# Reshaping a minibinder against an Ltp-like HTH domain protein

The surface our binder covers is a set of helices rich in arginine, lysine and glutamine, bordered by loops that offer glycines, glutamates and a few hydrophobic side chains. It belongs to a putative host cell surface-exposed lipoprotein Ltp-like HTH region domain-containing protein from Actinomycetes.

Target sequence: MGRPPPGDVHTLLDDIGAEESEADKVPIEWQNALTKADRYANRQHMSQARLYRQLTSDVGEGFTEEAAQYAIENVNADWNANALVKARNYQERQAMSVDRIYRQLTSEHGEGFTPEQAQYAIDNL

Starting minibinder, 64 residues: EPEFTEKEYEEFFLKFMTLVFDAENQRDFEKVRKFYERIRDKMPPEFQAIMLDEFEELEEKFEQ

The predicted pose of the binder on its target:
Amino acid sequence: MGRPPPGDVHTLLDDIGAEESEADKVPIEWQNALTKADRYANRQHMSQARLYRQLTSDVGEGFTEEAAQYAIENVNADWNANALVKARNYQERQAMSVDRIYRQLTSEHGEGFTPEQAQYAIDNL
Amino acid sequence: EPEFTEKEYEEFFLKFMTLVFDAENQRDFEKVRKFYERIRDKMPPEFQAIMLDEFEELEEKFEQ
């Protein structure tokens, strides 16, 4: 029994499993950006757009755009779940109407979730 | 009337969120509280709602 044909998912998984070499190491700045992204996304429930701005801003975390892009692409986050957490807090702690919550979730000057993520949140209050 | 530009409001917000992220003890929390109290009423309403949510959660963690 040989290796699966090149170019399919099983071949990539087999190679990944065999590659615990230093060639797979990620620059420390990119690793640090990902570590911070995880906390912002999963403890503070940020949207992806807010997270990017937080990671790259000189008054925020100050990572390079490359490091922040890596972090965004690799963070294990559920953006729908984040939107729902924020929506429930706005409803329960600030007594917002459902219409106001939707606007707060989607505004560029607010939470910055996508319309789809905000709708998911509203549907699951 | 507004004292700051939209960019300046964004920067105050990002700084606030960094302070919240970095808070590990009561002294850190007091820095967050002082900054929050200085700026909260000056911020646009959408930022105020986020900041209130974050501040109350942090307060529950550190206040007795």
């Amino acid at each position: 029994m040989g290796r699966p044909p090149p170019g399919d998912v099983h071949t990539l998984l087999d190679d990944i499993g065999a590659e615990e070499s230093e060639a797979d190491k990620v620059p420390i700045e990119w690793q640090n950006a990902l570590t911070k992204a995880d906390r912002y996304a999963n403890r503070q429930h940020m949207s992806q757009a807010r997270l990017y701005r937080q990671l790259t801003s000189d008054v925020g975390e100050g990572f390079t755009e490359e490091a922040a892009q890596y972090a965004i692409e690799n963070v294990n986050a559920d953006w729908n779940a984040n939107a729902l957490v924020k929506a429930r807090n706005y409803q329960e702690r600030q007594a917002m109407s459902v219409d106001r919550i939707y606007r707060q979730l989607t505004s560029e000057h607010g939470e910055g979730f996508t319309p789809e993520q905000a709708q998911y949140a509203i549907d699951n209050l | 009337e507004p004292e700051f530009t939209e960019k300046e409001y964004e920067e105050f917000f990002l700084k606030f969120m960094t302070l919240v992220f970095d808070a590990e003890n009561q002294r850190d929390f007091e820095k967050v509280r002082k900054f929050y109290e200085r700026i909260r009423d000056k911020m646009p309403p959408e930022f105020q709602a986020i900041m209130l949510d974050e501040f109350e959660e942090l307060e529950e963690k550190f206040e007795q």

Helix 1 of the binder lies along the target's K36 to E61 stretch, while helix 3 mainly meets its K86 to E111 stretch. All structures and binding outcomes here are computed, with no experiment behind them. We compare each variant with the parent, the best design so far, and every mutation is in the binder.

## M to L at position 17, F to S at position 21

Suppose we drop this variant from the panel. Would we miss a better binder?

Prediction: Yes, keep it; it should bind better.

L17 retains the contact with target M46 and adds target Q54. The old phenylalanine lies against target K36, R39 and Y40, whereas serine touches only Y40. Binder D22 gains a salt bridge to target K36, perhaps because the ring is gone, and binder E54 gains a hydrogen bond to target Q44. Both mutations enter the new parent, their contributions unresolved.

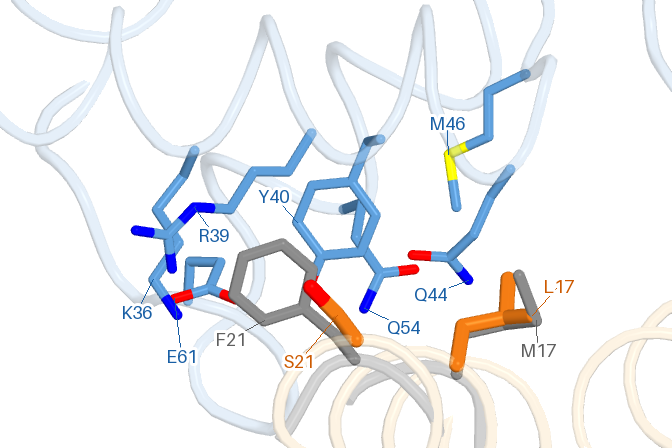
Mutations to L17 and S21 near target K36, Y40, M46 and Q54, with old side chains gray, new ones orange and target residues blue. In every panel, a dashed line is a polar contact in that particular model; the discussion ignores those that don't recur across predictions.

## E to P at position 46, I to V at position 50

Would P46 with V50 make the binder better?

Prediction: Probably not; it looks unchanged.

Proline loses the hydrogen bond to target S107 but keeps the backbone bond to target Q104. Valine covers target G110 and E111, as isoleucine does. The parent stays.

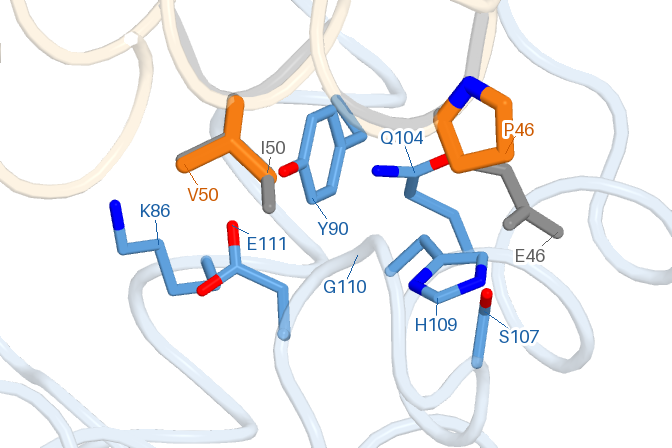
Mutations to P46 and V50 beside target Q104, S107, G110 and E111.

## E to R at position 10, F to Y at position 13

Can we order R10 with Y13 without worrying about losing binding?

Prediction: No, binding is expected to fall sharply.

Arginine replaces a salt-bridge partner of target R50 and brings positive charge close to target R53. That repulsion may outweigh its new bridge to target E108 and the tyrosine's hydrogen bond to target R50, though either mutation could be responsible. We keep neither.

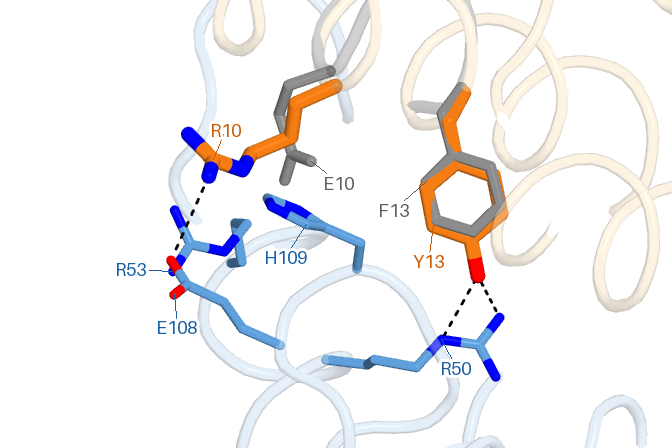
Mutations to R10 and Y13 near target R50, R53 and E108.

## I to Y at position 50, E to L at position 54

Would skipping Y50 with L54 cost us a better binder?

Prediction: No, it should bind about the same.

Tyrosine rests on the same target pair, G110 and E111. Leucine still touches target Q44 but cannot hydrogen-bond to it or bridge to target K86. New contacts from binder L17 and E46 may compensate. The parent stands.

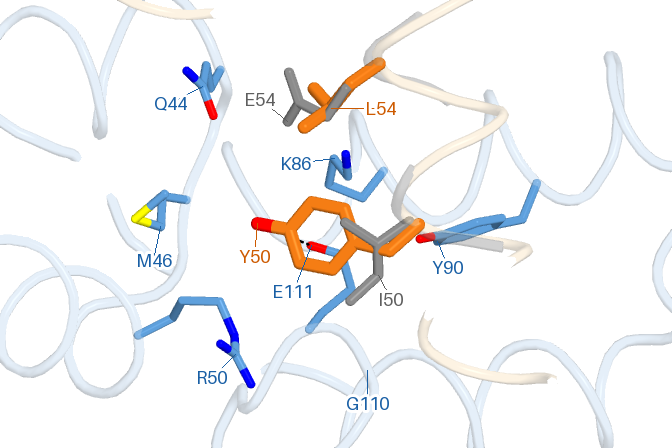
Mutations to Y50 and L54 among target Q44, K86, G110 and E111.

## T to K at position 18, I to V at position 50

Would K18 with V50 improve the binder?

Prediction: Probably, yes.

Threonine's hydrogen bond to target Q54 goes. The longer lysine reaches target G60 and E61 and forms a salt bridge with the latter, despite the like charge of target K36 nearby. Valine preserves isoleucine's contacts, while binder F47 gains a backbone-to-backbone hydrogen bond with target H109. Better coverage of both loops is a plausible explanation. Both mutations pass into the parent.

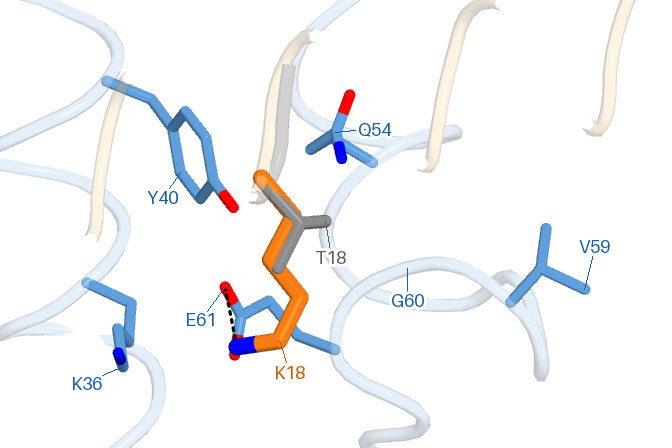
The mutation to K18 near target K36, Q54, G60 and E61.

## L to K at position 52, E to D at position 57

Can we take K52 and D57 without sacrificing binding?

Prediction: Yes, modelled binding holds steady.

Lysine leans on target Q94 just as leucine does. The shorter aspartate loses the hydrogen bond to target N89 but still pairs with target R93, which binder D53 now also engages. The parent is unchanged.

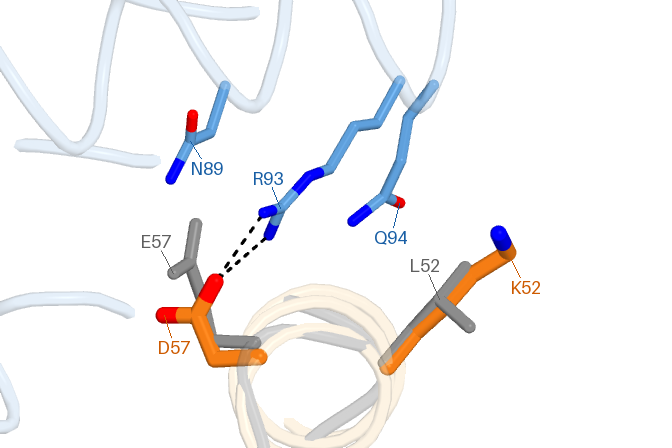
Mutations to K52 and D57 beside target N89, R93 and Q94.

## K to M at position 18, F to E at position 47

If we leave out M18 with E47, do we overlook a better binder?

Prediction: No, computed binding is much the same.

Methionine covers target G60 and E61 with neither lysine's salt bridge nor its repulsion, suggesting that reach matters more here than charge. E47 stays against target H109, replacing the backbone-to-backbone bond with another hydrogen bond. We retain the parent.

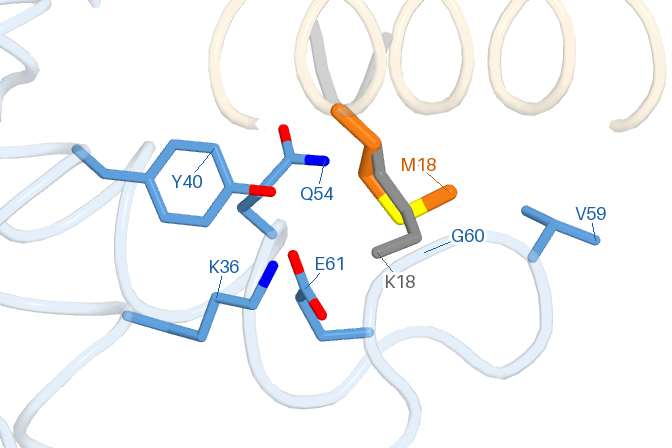
The mutation to M18 near target K36, G60 and E61.

## L to D at position 14, E to S at position 57

Would D14 with S57 give us a better binder?

Prediction: Probably not; it comes out level.

Leucine nestles against target R53, Q54 and V59. Aspartate instead makes a salt bridge to target R53 and a hydrogen bond to target S57, keeping the backbone bond to target Q54. Polar contacts may thus replace the lost packing. The binder's new serine loses target N89 and holds target R93 by a hydrogen bond alone. Neither mutation is adopted.

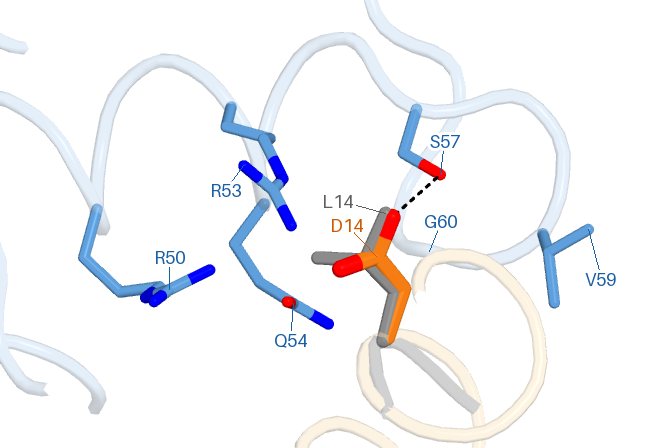
The mutation to D14 among target R53, Q54, S57 and V59.

## E to A at position 10, E to H at position 60

Can we order A10 with H60 and expect binding to survive?

Prediction: Yes, it should hold steady.

Salt bridges to target R53 and R93 disappear: alanine only grazes the former, and histidine finds no lasting partner. The earlier setback with binder R10 and Y13 therefore probably reflects more than a missing glutamate. The parent remains.

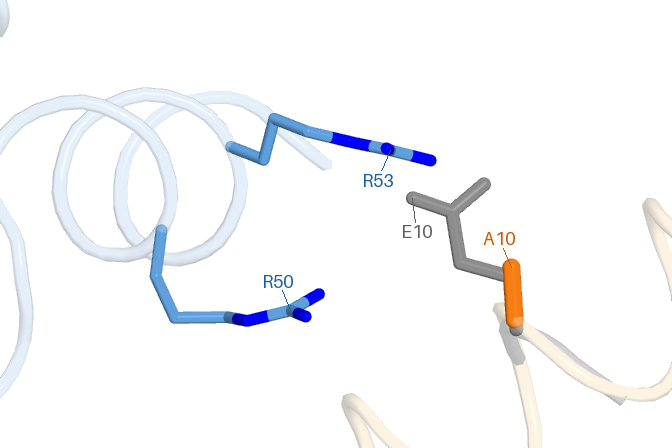
The mutation to A10 beside target R50 and R53.

## K to R at position 18, E to Q at position 54

Would dropping R18 with Q54 mean missing an improvement?

Prediction: No, expected binding is about equal.

Arginine exchanges the bridge to target E61 for hydrogen bonds to the backbone of target V59 and G60, still covering that loop. Glutamine gives up target K86 but adds a bond to the backbone of target Q44. These trades seem to balance, and the parent stays.

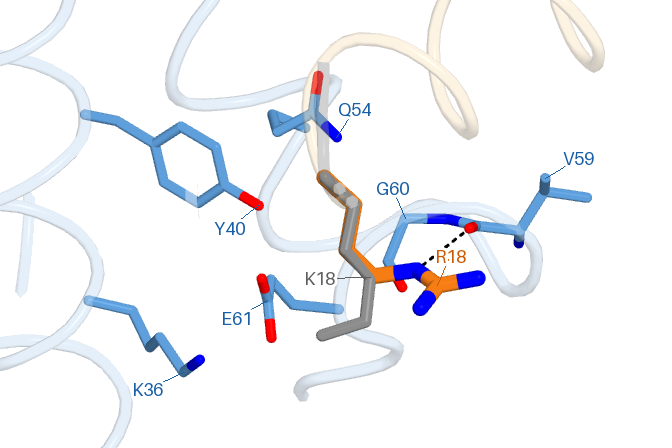
The mutation to R18 near target V59, G60 and E61.

## L to K at position 17, V to H at position 50

Would K17 with H50 strengthen binding?

Prediction: Probably not; it looks unchanged in the model.

Lysine keeps touching target M46 and adds a hydrogen bond to target Q44. Histidine bonds to target E111 and the backbone of target G110. Contacts lost by binder V20, A49 and D53 may offset these gains. We keep the parent.

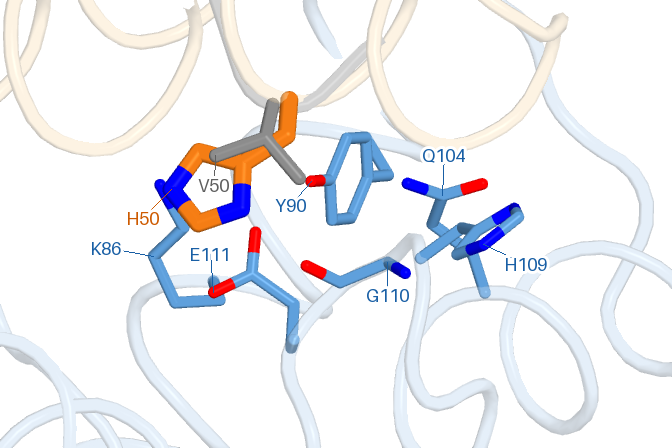
The mutation to H50 near target Y90, G110 and E111.

## A to Y at position 49, E to D at position 60

Can we introduce Y49 and D60 without losing binding?

Prediction: Yes, binding is expected to hold.

Tyrosine preserves the backbone bond to target Q94 and extends to target M96, while aspartate maintains the bridge to target R93. The contacts do not explain why the extra packing brings no gain. Neither mutation is carried forward.

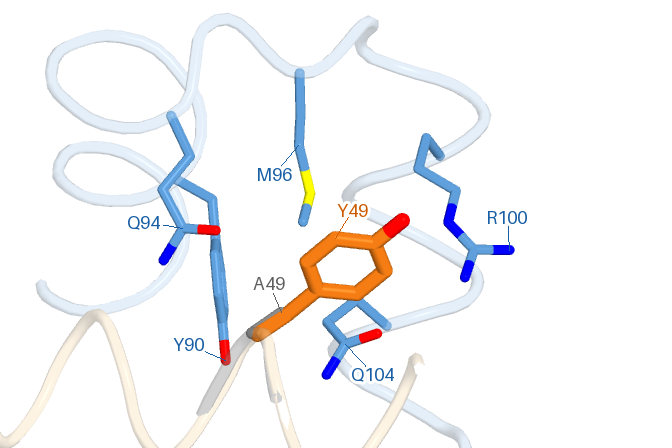
The mutation to Y49 among target Q94, M96 and Q104.

## L to I at position 17, V to L at position 20

Suppose I17 with L20 leaves the panel. Does a better binder go with it?

Prediction: No, it should bind much like the parent.

Isoleucine trades target M46 and the backbone bond to target Q44 for packing against target Y40 and Q54. L20 meets target Q44 as valine does. This patch apparently accepts several aliphatic shapes. The parent stands.

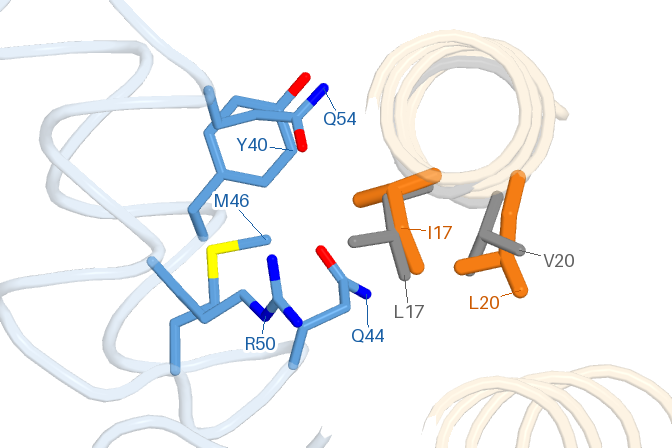
Mutations to I17 and L20 near target Y40, Q44, M46 and Q54.

## V to G at position 50, E to H at position 57

Would G50 with H57 make the binder better?

Prediction: Probably not; it looks about the same.

Glycine gives up valine's packing and merely brushes target Y90, Q104 and E111. Histidine loses the links to target N89 and R93. Why these losses cost so little is unclear from the contacts. The parent remains.

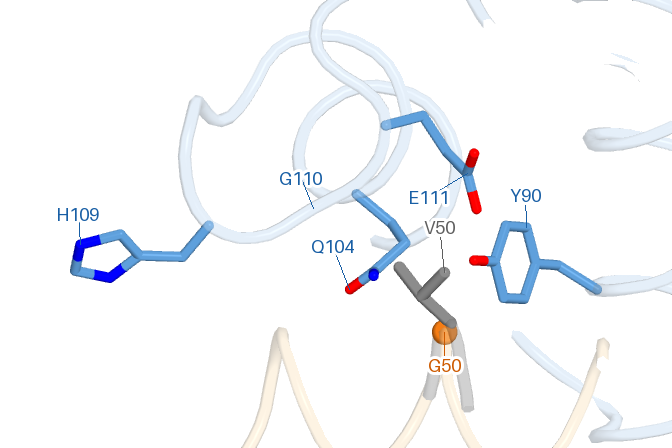
The mutation to G50 near target Y90, Q104 and E111.

## S to A at position 21, E to R at position 57

Can we order A21 with R57 without fearing weaker binding?

Prediction: Yes, computed binding stays level.

Alanine touches target Y40 as serine does, so the hydroxyl seems dispensable. Arginine forfeits glutamate's bonds and only skims target R43, Q44 and R93, which may limit repulsion. We adopt neither.

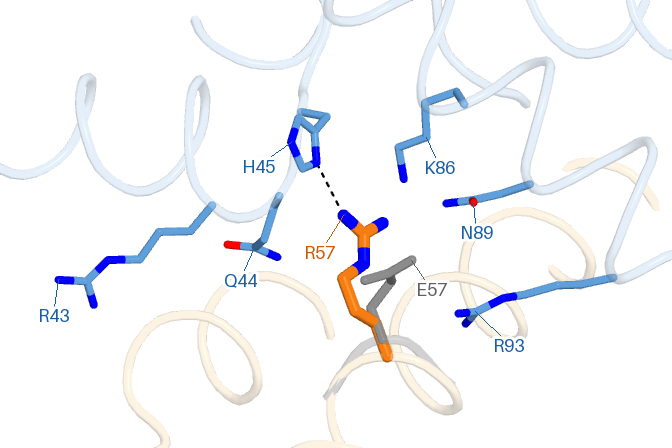
The mutation to R57 near target R43, Q44, N89 and R93.

## E to L at position 46, V to H at position 50

Would setting aside L46 with H50 mean missing a better binder?

Prediction: No, it should bind about the same.

Leucine keeps the backbone bond to target Q104 and lies against target S107 instead of hydrogen-bonding to it. Histidine again bonds to target G110 and E111, but binder F47 loses its backbone bond to target H109, possibly cancelling the gain. The parent stays.

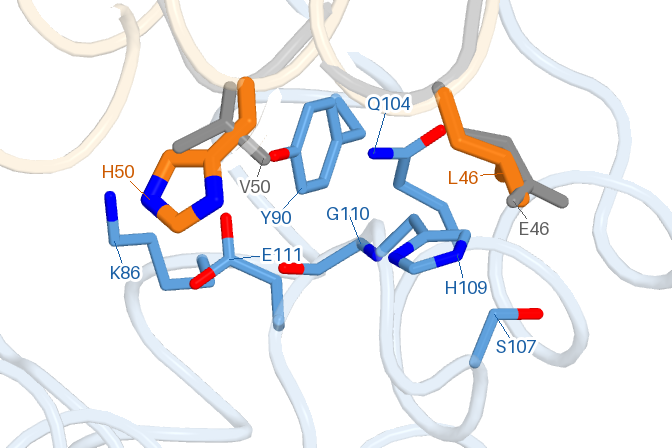
Mutations to L46 and H50 beside target Q104, S107, H109 and E111.

## What this target wants from a binder

The best design comes from the fifth variant and carries L17, K18, S21 and V50. It is predicted to bind far better than the start, with a confidently modelled interface.

Final sequence: EPEFTEKEYEEFFLKFLKLVSDAENQRDFEKVRKFYERIRDKMPPEFQAVMLDEFEELEEKFEQ

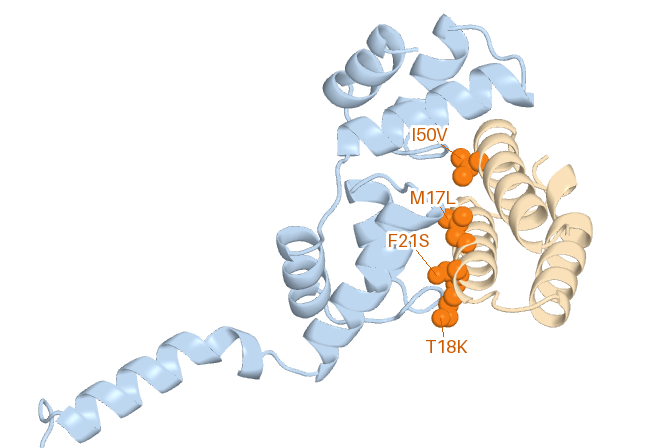
The final complex, with the target pale blue, the binder pale orange and side chains that differ from the start as orange spheres.

On helix 1, the predictions favor a small residue at position 21 against target Y40, together with leucine at 17, where isoleucine and lysine also serve. Position 18 suits a long side chain reaching target G60 and E61, whether lysine, arginine or methionine. Position 14 holds its backbone bond to target Q54 with either leucine or aspartate.

On helix 3, the modelled interface rests on backbone bonds from positions 46 and 49 to target Q104 and Q94, and on position 47 meeting target H109. These persist through the substitutions tried. Position 50 accepts residues from glycine to tyrosine. Acids at 53, 54, 57 and 60 complement target K86 and R93, although each of the last three can be replaced without a clear predicted penalty.

The combination to avoid is arginine at 10 with tyrosine at 13. Beside target R50 and R53, the predictions favor keeping phenylalanine at 13 and an acidic or small neutral residue at 10. Because every variant changes two positions, each single-position preference remains an inference.